The target is a bacterial OmpA-like domain-containing protein, or possibly one domain of it: MIDRLTVRVNFDTDKAVIRKADTGELQKAIAFVKKYPGYDISIEGHTDNVGKDKYNQALSERRAAAVKKYLVENGAANADKIKPTGYGKTRPIADNKTAEGKFRNRRVEILILSE

The starting design is a 93-residue minibinder: DELKKLEEMAKNVKPGDFNGIHDLQETQMKLEKKGIISEKEYDKKFDKEQDKADEEIAKDFLKIAKEFNDKDLLKRAKEFEKKIKEEKRKRKQ

Computed backbone of the complex, before any changes:
Amino acid sequence: MIDRLTVRVNFDTDKAVIRKADTGELQKAIAFVKKYPGYDISIEGHTDNVGKDKYNQALSERRAAAVKKYLVENGAANADKIKPTGYGKTRPIADNKTAEGKFRNRRVEILILSE
Amino acid sequence: DELKKLEEMAKNVKPGDFNGIHDLQETQMKLEKKGIISEKEYDKKFDKEQDKADEEIAKDFLKIAKEFNDKDLLKRAKEFEKKIKEEKRKRKQ
Repeated sequence: MIDRLTVRVNFDTDKAVIRKADTGELQKAIAFVKKYPGYDISIEGHTDNVGKDKYNQALSERRAAAVKKYLVENGAANADKIKPTGYGKTRPIADNKTAEGKFRNRRVEILILSE
Repeated sequence: DELKKLEEMAKNVKPGDFNGIHDLQETQMKLEKKGIISEKEYDKKFDKEQDKADEEIAKDFLKIAKEFNDKDLLKRAKEFEKKIKEEKRKRKQ
């Protein structure tokens, strides 16, 4: 791993347009990935500890896949270079006992891998 | 009361509103910690809302996986879809 970006995206399915906050985060992701043309990319979805394990696993998987879709559609990287994975609530980076910690855990990590 | 608040949140939440679903689940966790409702009681009362949330994720995840024709993503999406259908079927027995 040579670099990492954390973004916070919701990707609600009940809206006709992508949330403005999600658009801002996704533009950061595009700019980040474009700095590393030709590299393999891992996209990791994560949740906080709220909700059922099965639901959180699937939600994290779906969010990672949605970030991949957005990057590919915007020409930031080729689909075959991107591996999305969800980890549900199993990899916290902050304390789930606080609102701030939960917010930090609700994230997507974009990892630039070594050639 | 606090149960009435939970019921009103569940009534108003929409499929695909992940923040709204998260708020509902977080409220449930707080009430469980206080001993006001058990996980079993919550599941029984709100299984319809959870089913809708699960089905929305399954539908969208499968759509994305098919778009890329990605065998691994397809397998993961189909496994989730199968699991939620089995849970729903068992409740109808």

The site on the target is a helical face running from Lys54 to Glu73, bordered by loops around Thr13 and Val50 and a strand carrying Pro84. Every structure and effect on binding here comes from computer prediction, and none is measured. Mutations are always in the binder, and each mutant is compared with the baseline, the best design so far.

## Positions 29 and 73

Keep or cut tyrosines in place of Met29 and Leu73?

Cut; predicted binding worsens sharply. Tyr73, in helix 4, adds a hydrogen bond to the backbone of target Glu61, but Tyr29, in helix 2, loses methionine's contact with target Val50. The rings may be too bulky here.

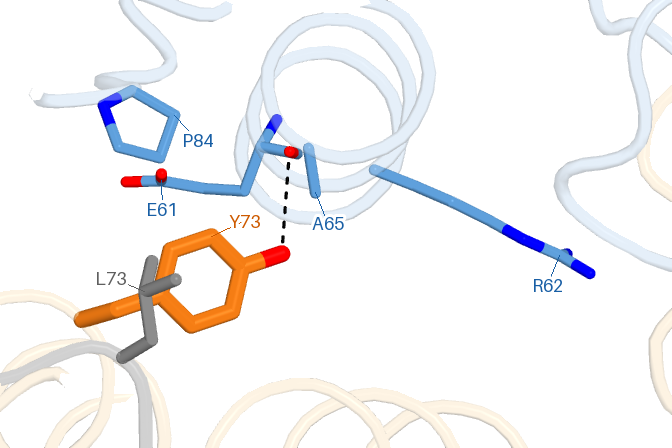
Tyrosine in place of Leu73 near target Glu61, Ala65 and Pro84, with the old side chain gray, the new orange and target residues blue. These views use one predicted model apiece and draw its polar contacts as dashes; only those that persist from model to model count as bonds in the text.

## Positions 25 and 60

Does leucine in place of Gln25, with glutamate in place of Asp60, outperform the baseline?

No, it is predicted to fall far short. Leu25 only grazes target Gly51 and Tyr55, where glutamine packs. Glu60, in helix 3, keeps the charge but loses the salt bridge to target Arg62, so length may matter.

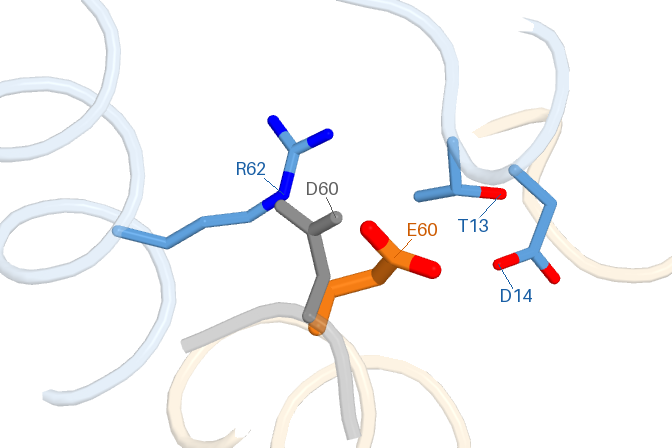
Glutamate in place of Asp60, near target Thr13 and Arg62.

## Positions 26 and 67

How would arginine in place of Glu26 and lysine in place of Glu67 change the interaction?

They are predicted to weaken it greatly, leaving no reliable pose. The glutamates pair with target Lys102 and Lys69 respectively, so reversing their charges plausibly turns attraction into repulsion.

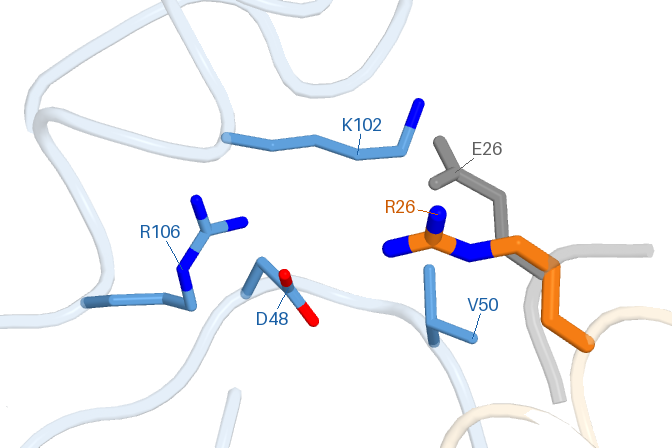
Arginine in place of Glu26, near target Val50 and Lys102.

## Positions 39 and 76

Does glutamine in place of Glu39, with histidine in place of Arg76, enhance binding?

No, predicted binding drops steeply, and the binder cannot be confidently placed. In the baseline, Glu39 pairs with target Lys52, while Arg76 both pairs with target Glu61 and hydrogen-bonds to the backbone of target Pro84. Histidine probably lacks the reach and charge for that.

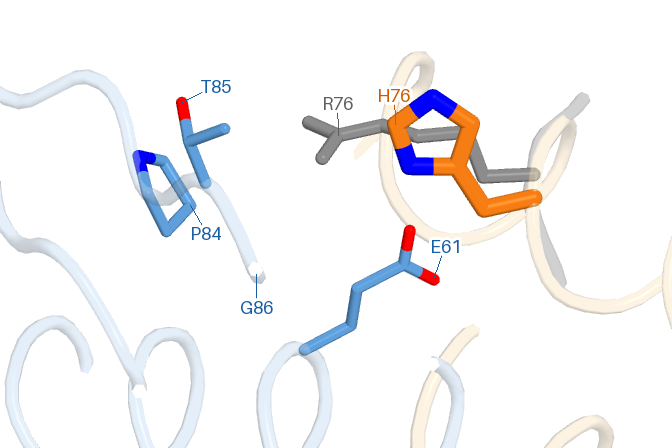
Histidine in place of Arg76, near target Glu61 and Pro84.

## Positions 25 and 76

Glycine in place of Gln25 and lysine in place of Arg76: gain, loss or wash?

A large predicted loss. Gly25 has no side chain to lay against target Gly51 and Tyr55. Lys76 keeps the salt bridge to target Glu61 but drops the backbone hydrogen bond, suggesting that charge alone cannot replace arginine's forked tip.

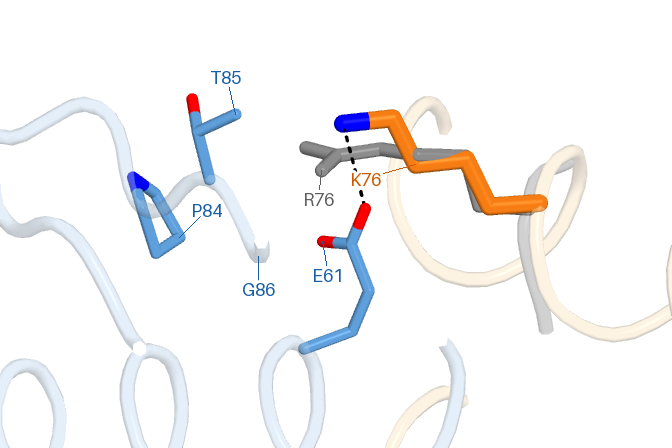
Lysine in place of Arg76, near target Glu61 and Pro84.

## Positions 18 and 80

Is asparagine in place of Phe18, with glutamate in place of Phe80, a gain or a loss?

Seemingly a heavy loss in the model, with no dependable pose. Phe18 rests on the target's Asn10–Thr13 loop and Leu59, and Phe80 on its Lys54 and Ala58. Polar replacements probably cover these surfaces poorly.

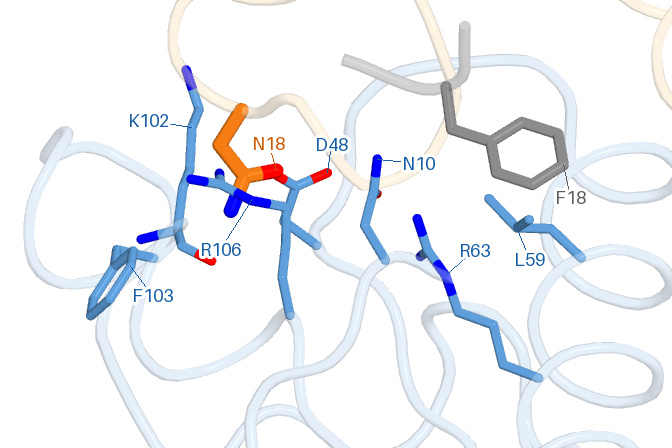
Asparagine in place of Phe18, laid onto the earlier design's pose near target Asn10, Leu59 and Arg106.

## Positions 25 and 54

What is the call on tyrosine in place of Gln25 and leucine in place of Asp54?

Keep; predicted binding improves, and this mutant becomes the baseline. Tyr25 retains glutamine's contacts with target Gly51 and Tyr55 and adds Lys52. Leu54 trades a salt bridge with target Lys54 for packing against that lysine and Tyr55. Fuller cover around the target's tyrosine may explain the gain, though neither mutation is tested alone.

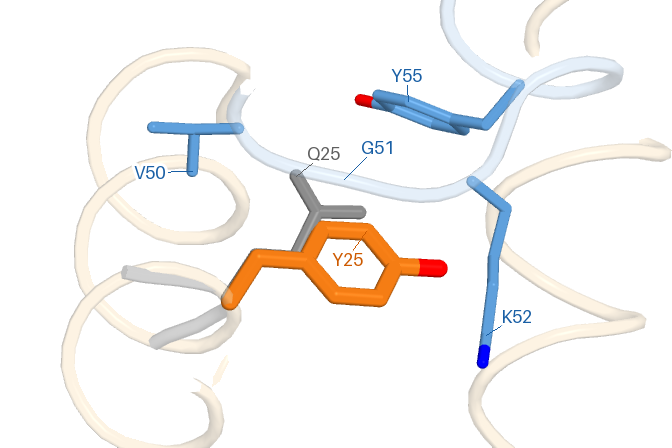
Tyrosine in place of Gln25, near target Gly51, Lys52 and Tyr55.

## Positions 22 and 25

Does valine in place of His22, with glutamine in place of Tyr25, beat the baseline?

No, it is predicted to do far worse, with its pose uncertain. Valine cannot make histidine's hydrogen bond to target Asp48, and glutamine gives up the ring lying along the same target loop. Either could be responsible.

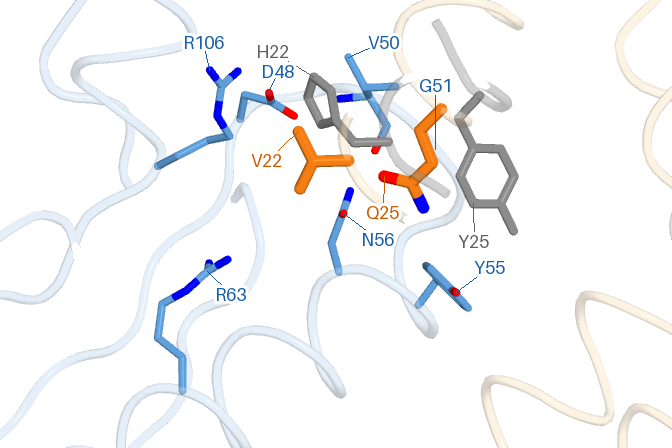
Valine in place of His22 and glutamine in place of Tyr25, near target Asp48, Val50 and Tyr55.

## Positions 29 and 73 again

What would leucine in place of Met29 and tryptophan in place of Leu73 do?

They would weaken predicted binding greatly. Trp73 reaches target Ala65 and Lys68 as well as Pro84, but Leu29 loses hold of target Val50. As with the tyrosines, a larger residue at 73 does not offset replacing methionine, and may itself be a burden.

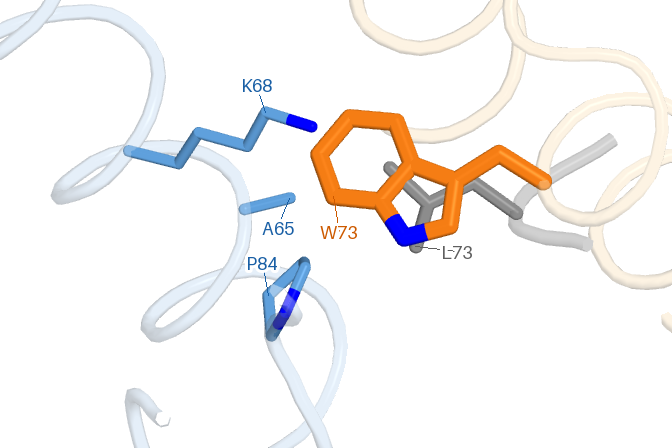
Tryptophan in place of Leu73, near target Ala65, Lys68 and Pro84.

## Positions 60 and 76

Is binding enhanced by proline in place of Asp60 and alanine in place of Arg76?

No, the model has it much reduced. The salt bridges to target Arg62 and Glu61 both vanish, and Ala76 has no lasting contact. Proline may also distort helix 3.

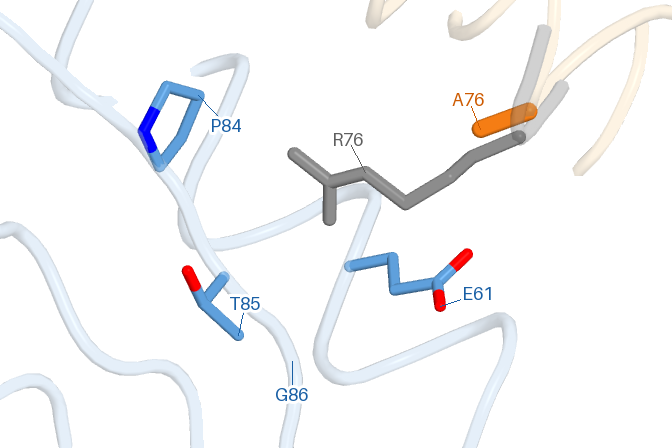
Alanine in place of Arg76, near target Glu61 and Pro84.

## Positions 57 and 80

Tyrosine in place of Ile57 and lysine in place of Phe80: gain, loss or wash?

A large computed loss. Tyr57 keeps isoleucine's partners and adds a hydrogen bond to target Tyr55, while Lys80 leaves target Ala58 for a salt bridge with Glu61. The new polar bonds apparently cannot replace well-fitted nonpolar packing.

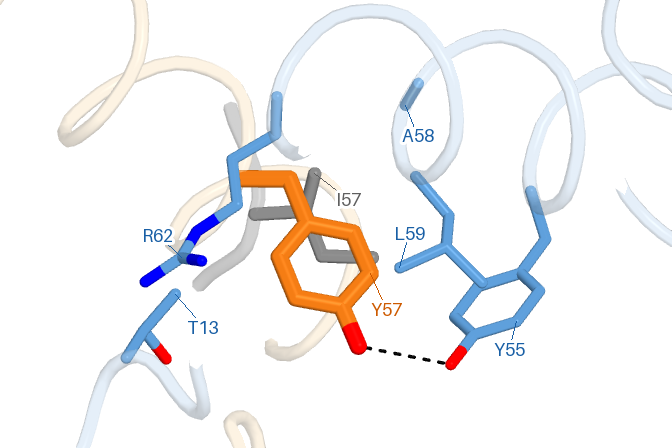
Tyrosine in place of Ile57, near target Tyr55, Ala58, Leu59 and Arg62.

## Positions 64 and 80

Would lysine in place of Ile64, with glycine in place of Phe80, count as a gain or a loss?

Seemingly a loss, as modelled. Isoleucine's packing on target Ala65, Ala66 and Lys69 gives way to a positive charge near target Arg62, which probably repels it. Gly80 no longer covers target Ala58.

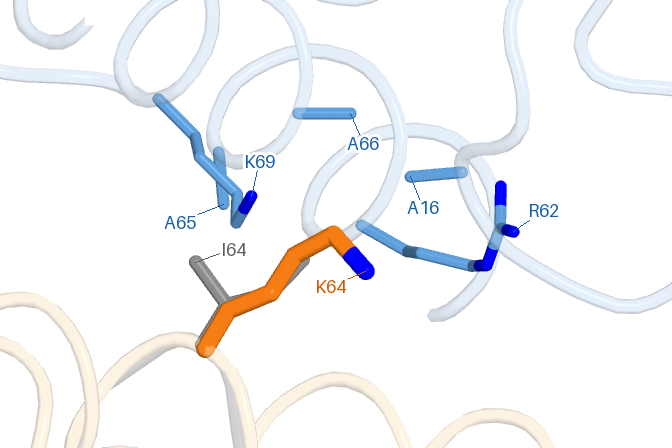
Lysine in place of Ile64, near target Arg62, Ala65 and Ala66.

## Positions 43 and 80

Keep or cut glycine in place of Asp43 and aspartate in place of Phe80?

Cut; predicted binding worsens. Target Lys52 loses its salt bridges to both binder positions 43 and 39. Asp80 swaps contact with target Ala58 for a likely charge clash with target Glu61.

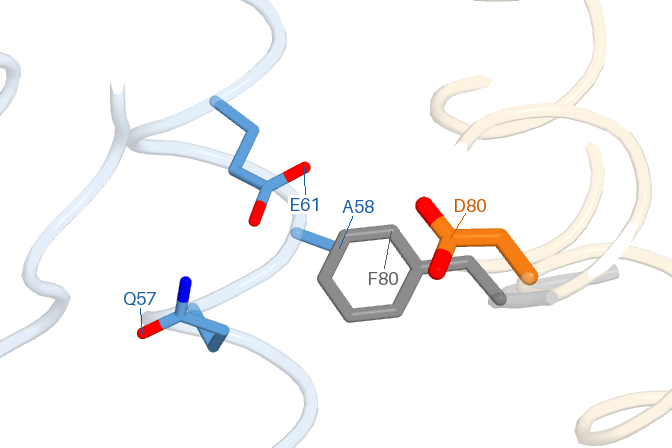
Aspartate in place of Phe80, near target Ala58 and Glu61.

## Positions 53 and 61

Does glutamine in place of Ala53, with methionine in place of Phe61, outperform the baseline?

Yes, it is predicted to, and it becomes the baseline, retaining Tyr25 and Leu54. Gln53, like alanine, just brushes target Tyr55. Met61 stays against target Glu61 and Arg62 but releases Ala65, which binder Leu73 now touches. Flexible methionine may fit more easily, though the contacts do not clearly explain the gain.

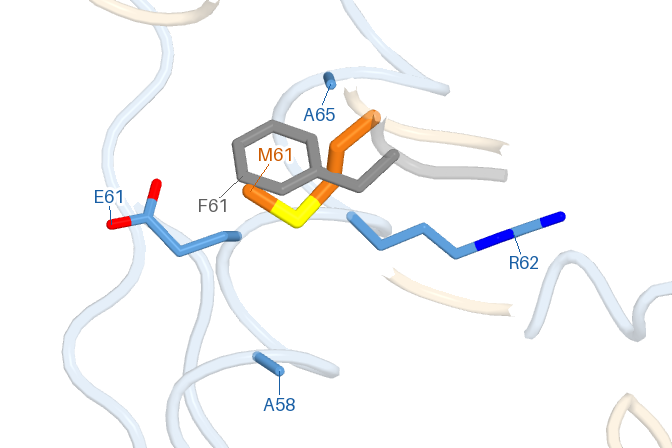
Methionine in place of Phe61, near target Glu61, Arg62 and Ala65.

## Positions 68 and 76

How would asparagine in place of Phe68 and lysine in place of Arg76 affect the interaction?

They are expected to weaken it. At the end of helix 3, Asn68 still touches target Lys69 but loses the nonpolar Val72 and Ala79. Lys76 again keeps the salt bridge and misses the backbone of target Pro84.

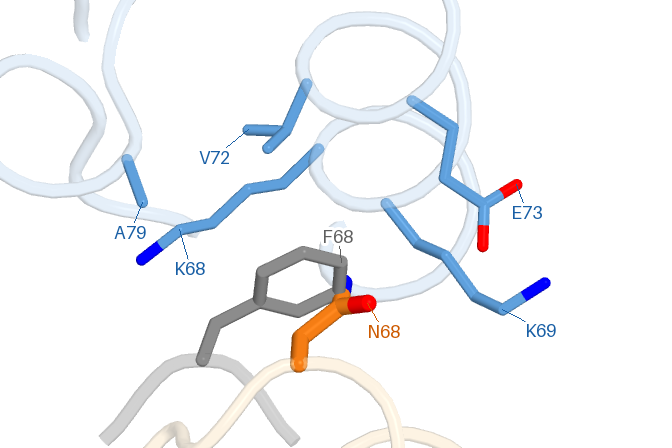
Asparagine in place of Phe68, near target Lys69, Val72 and Ala79.

## Positions 25 and 50

Does tryptophan in place of Tyr25, with glutamate in place of Gln50, enhance binding?

No, it reduces predicted binding. Glu50 turns a glancing contact with target Lys52 into a salt bridge, but Trp25 loses target Tyr55 while staying on the neighboring loop. Tyrosine seems better shaped to span both.

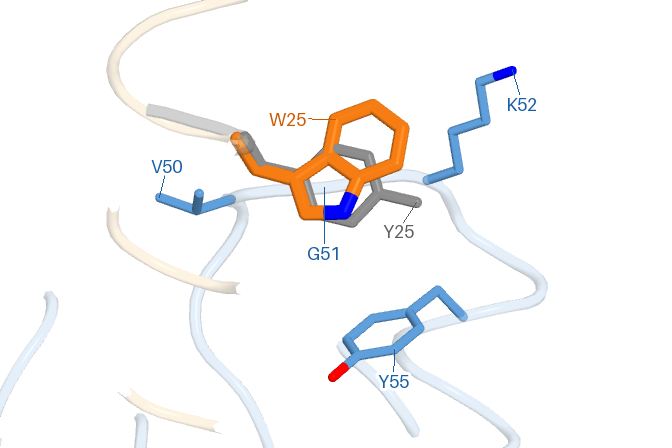
Tryptophan in place of Tyr25, near target Val50, Lys52 and Tyr55.

## Positions 57 and 70

Alanine in place of Ile57 and glutamate in place of Asp70: gain, loss or wash?

A large predicted loss. Glu70, in a binder loop, preserves the salt bridge to target Lys68 and adds packing. The likelier cause is Ala57, too small to fill isoleucine's space among target Tyr55, Ala58, Leu59 and Arg62.

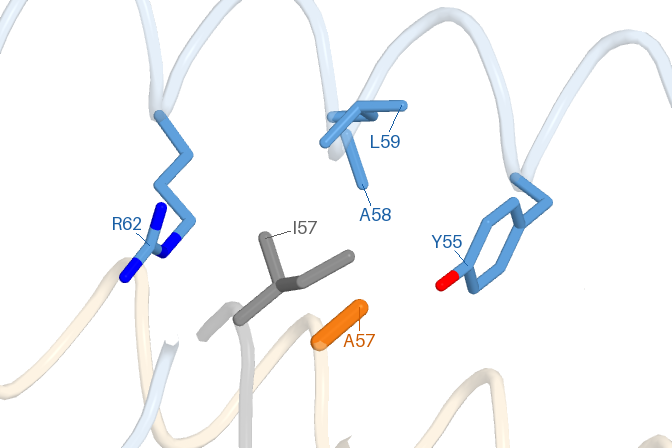
Alanine in place of Ile57, near target Tyr55, Ala58, Leu59 and Arg62.

## Positions 26 and 39

Is aspartate in place of Glu26, with alanine in place of Glu39, a gain or a loss?

Seemingly neither; the prediction is a wash, and the baseline stays. Their salt bridges to target Lys102 and Lys52 both go, so these look dispensable. That casts suspicion on His76, rather than Gln39, in the earlier mutant combining them.

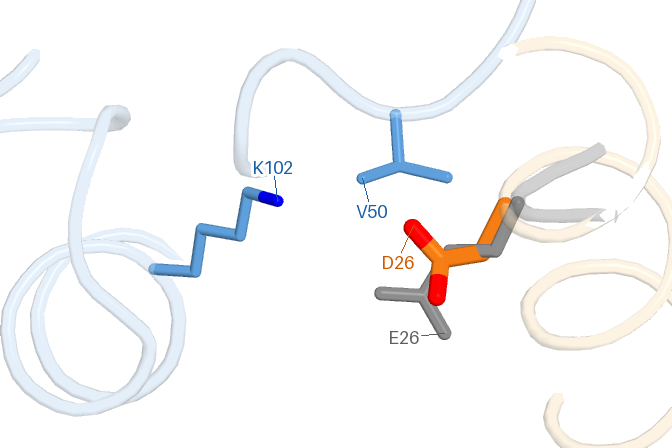
Aspartate in place of Glu26, near target Val50 and Lys102.

## Positions 57 and 61

What is the call on threonine in place of Ile57 and tyrosine in place of Met61?

Cut; predicted binding worsens sharply. Tyr61 hydrogen-bonds to target Glu61 and reaches Ala65, but smaller, more polar Thr57 holds only target Ala58, losing Tyr55, Leu59 and Arg62. That lost packing probably outweighs the new bond.

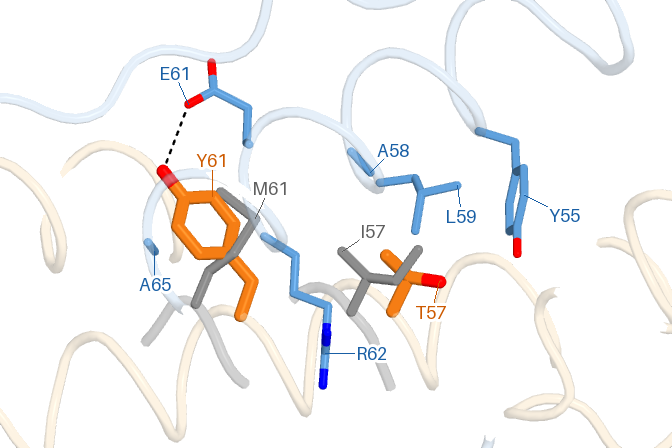
Threonine in place of Ile57 and tyrosine in place of Met61, near target Tyr55, Ala58, Glu61 and Arg62.

## What this target wants

The best design carries Tyr25, Gln53, Leu54 and Met61, and is predicted to bind far better than the start, in a confidently modelled pose: DELKKLEEMAKNVKPGDFNGIHDLYETQMKLEKKGIISEKEYDKKFDKEQDKQLEEIAKDMLKIAKEFNDKDLLKRAKEFEKKIKEEKRKRKQ

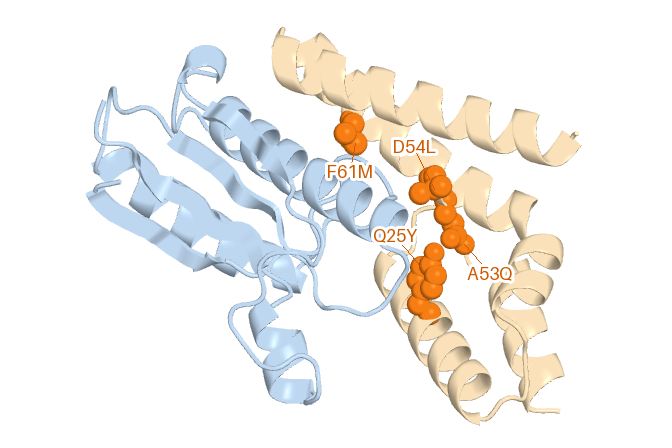
The final complex, with the target pale blue, the binder pale orange and side chains that differ from the start as orange spheres.

Because mutations come in pairs, each position's role is an inference. The predictions favor close packing around target Tyr55, Ala58 and Leu59, supplied by binder Phe18, Tyr25, Leu54, Ile57 and Phe80. Along the rest of the target helix, they favor nonpolar side chains: Met61, Ile64, Phe68 and Leu73. Binder Met29 appears useful against target Val50.

Among polar contacts, they favor binder Arg76 linking target Glu61 to the Pro84 backbone, Asp60 facing target Arg62, and His22 facing target Asp48. The salt bridges from binder positions 26 and 39 seem optional.

They disfavor shrinking or enlarging binder Ile57, placing large rings at 73, stripping away the phenylalanines at 18, 68 and 80, and setting like charges face to face. An added hydrogen bond or salt bridge seldom appears to repay lost packing.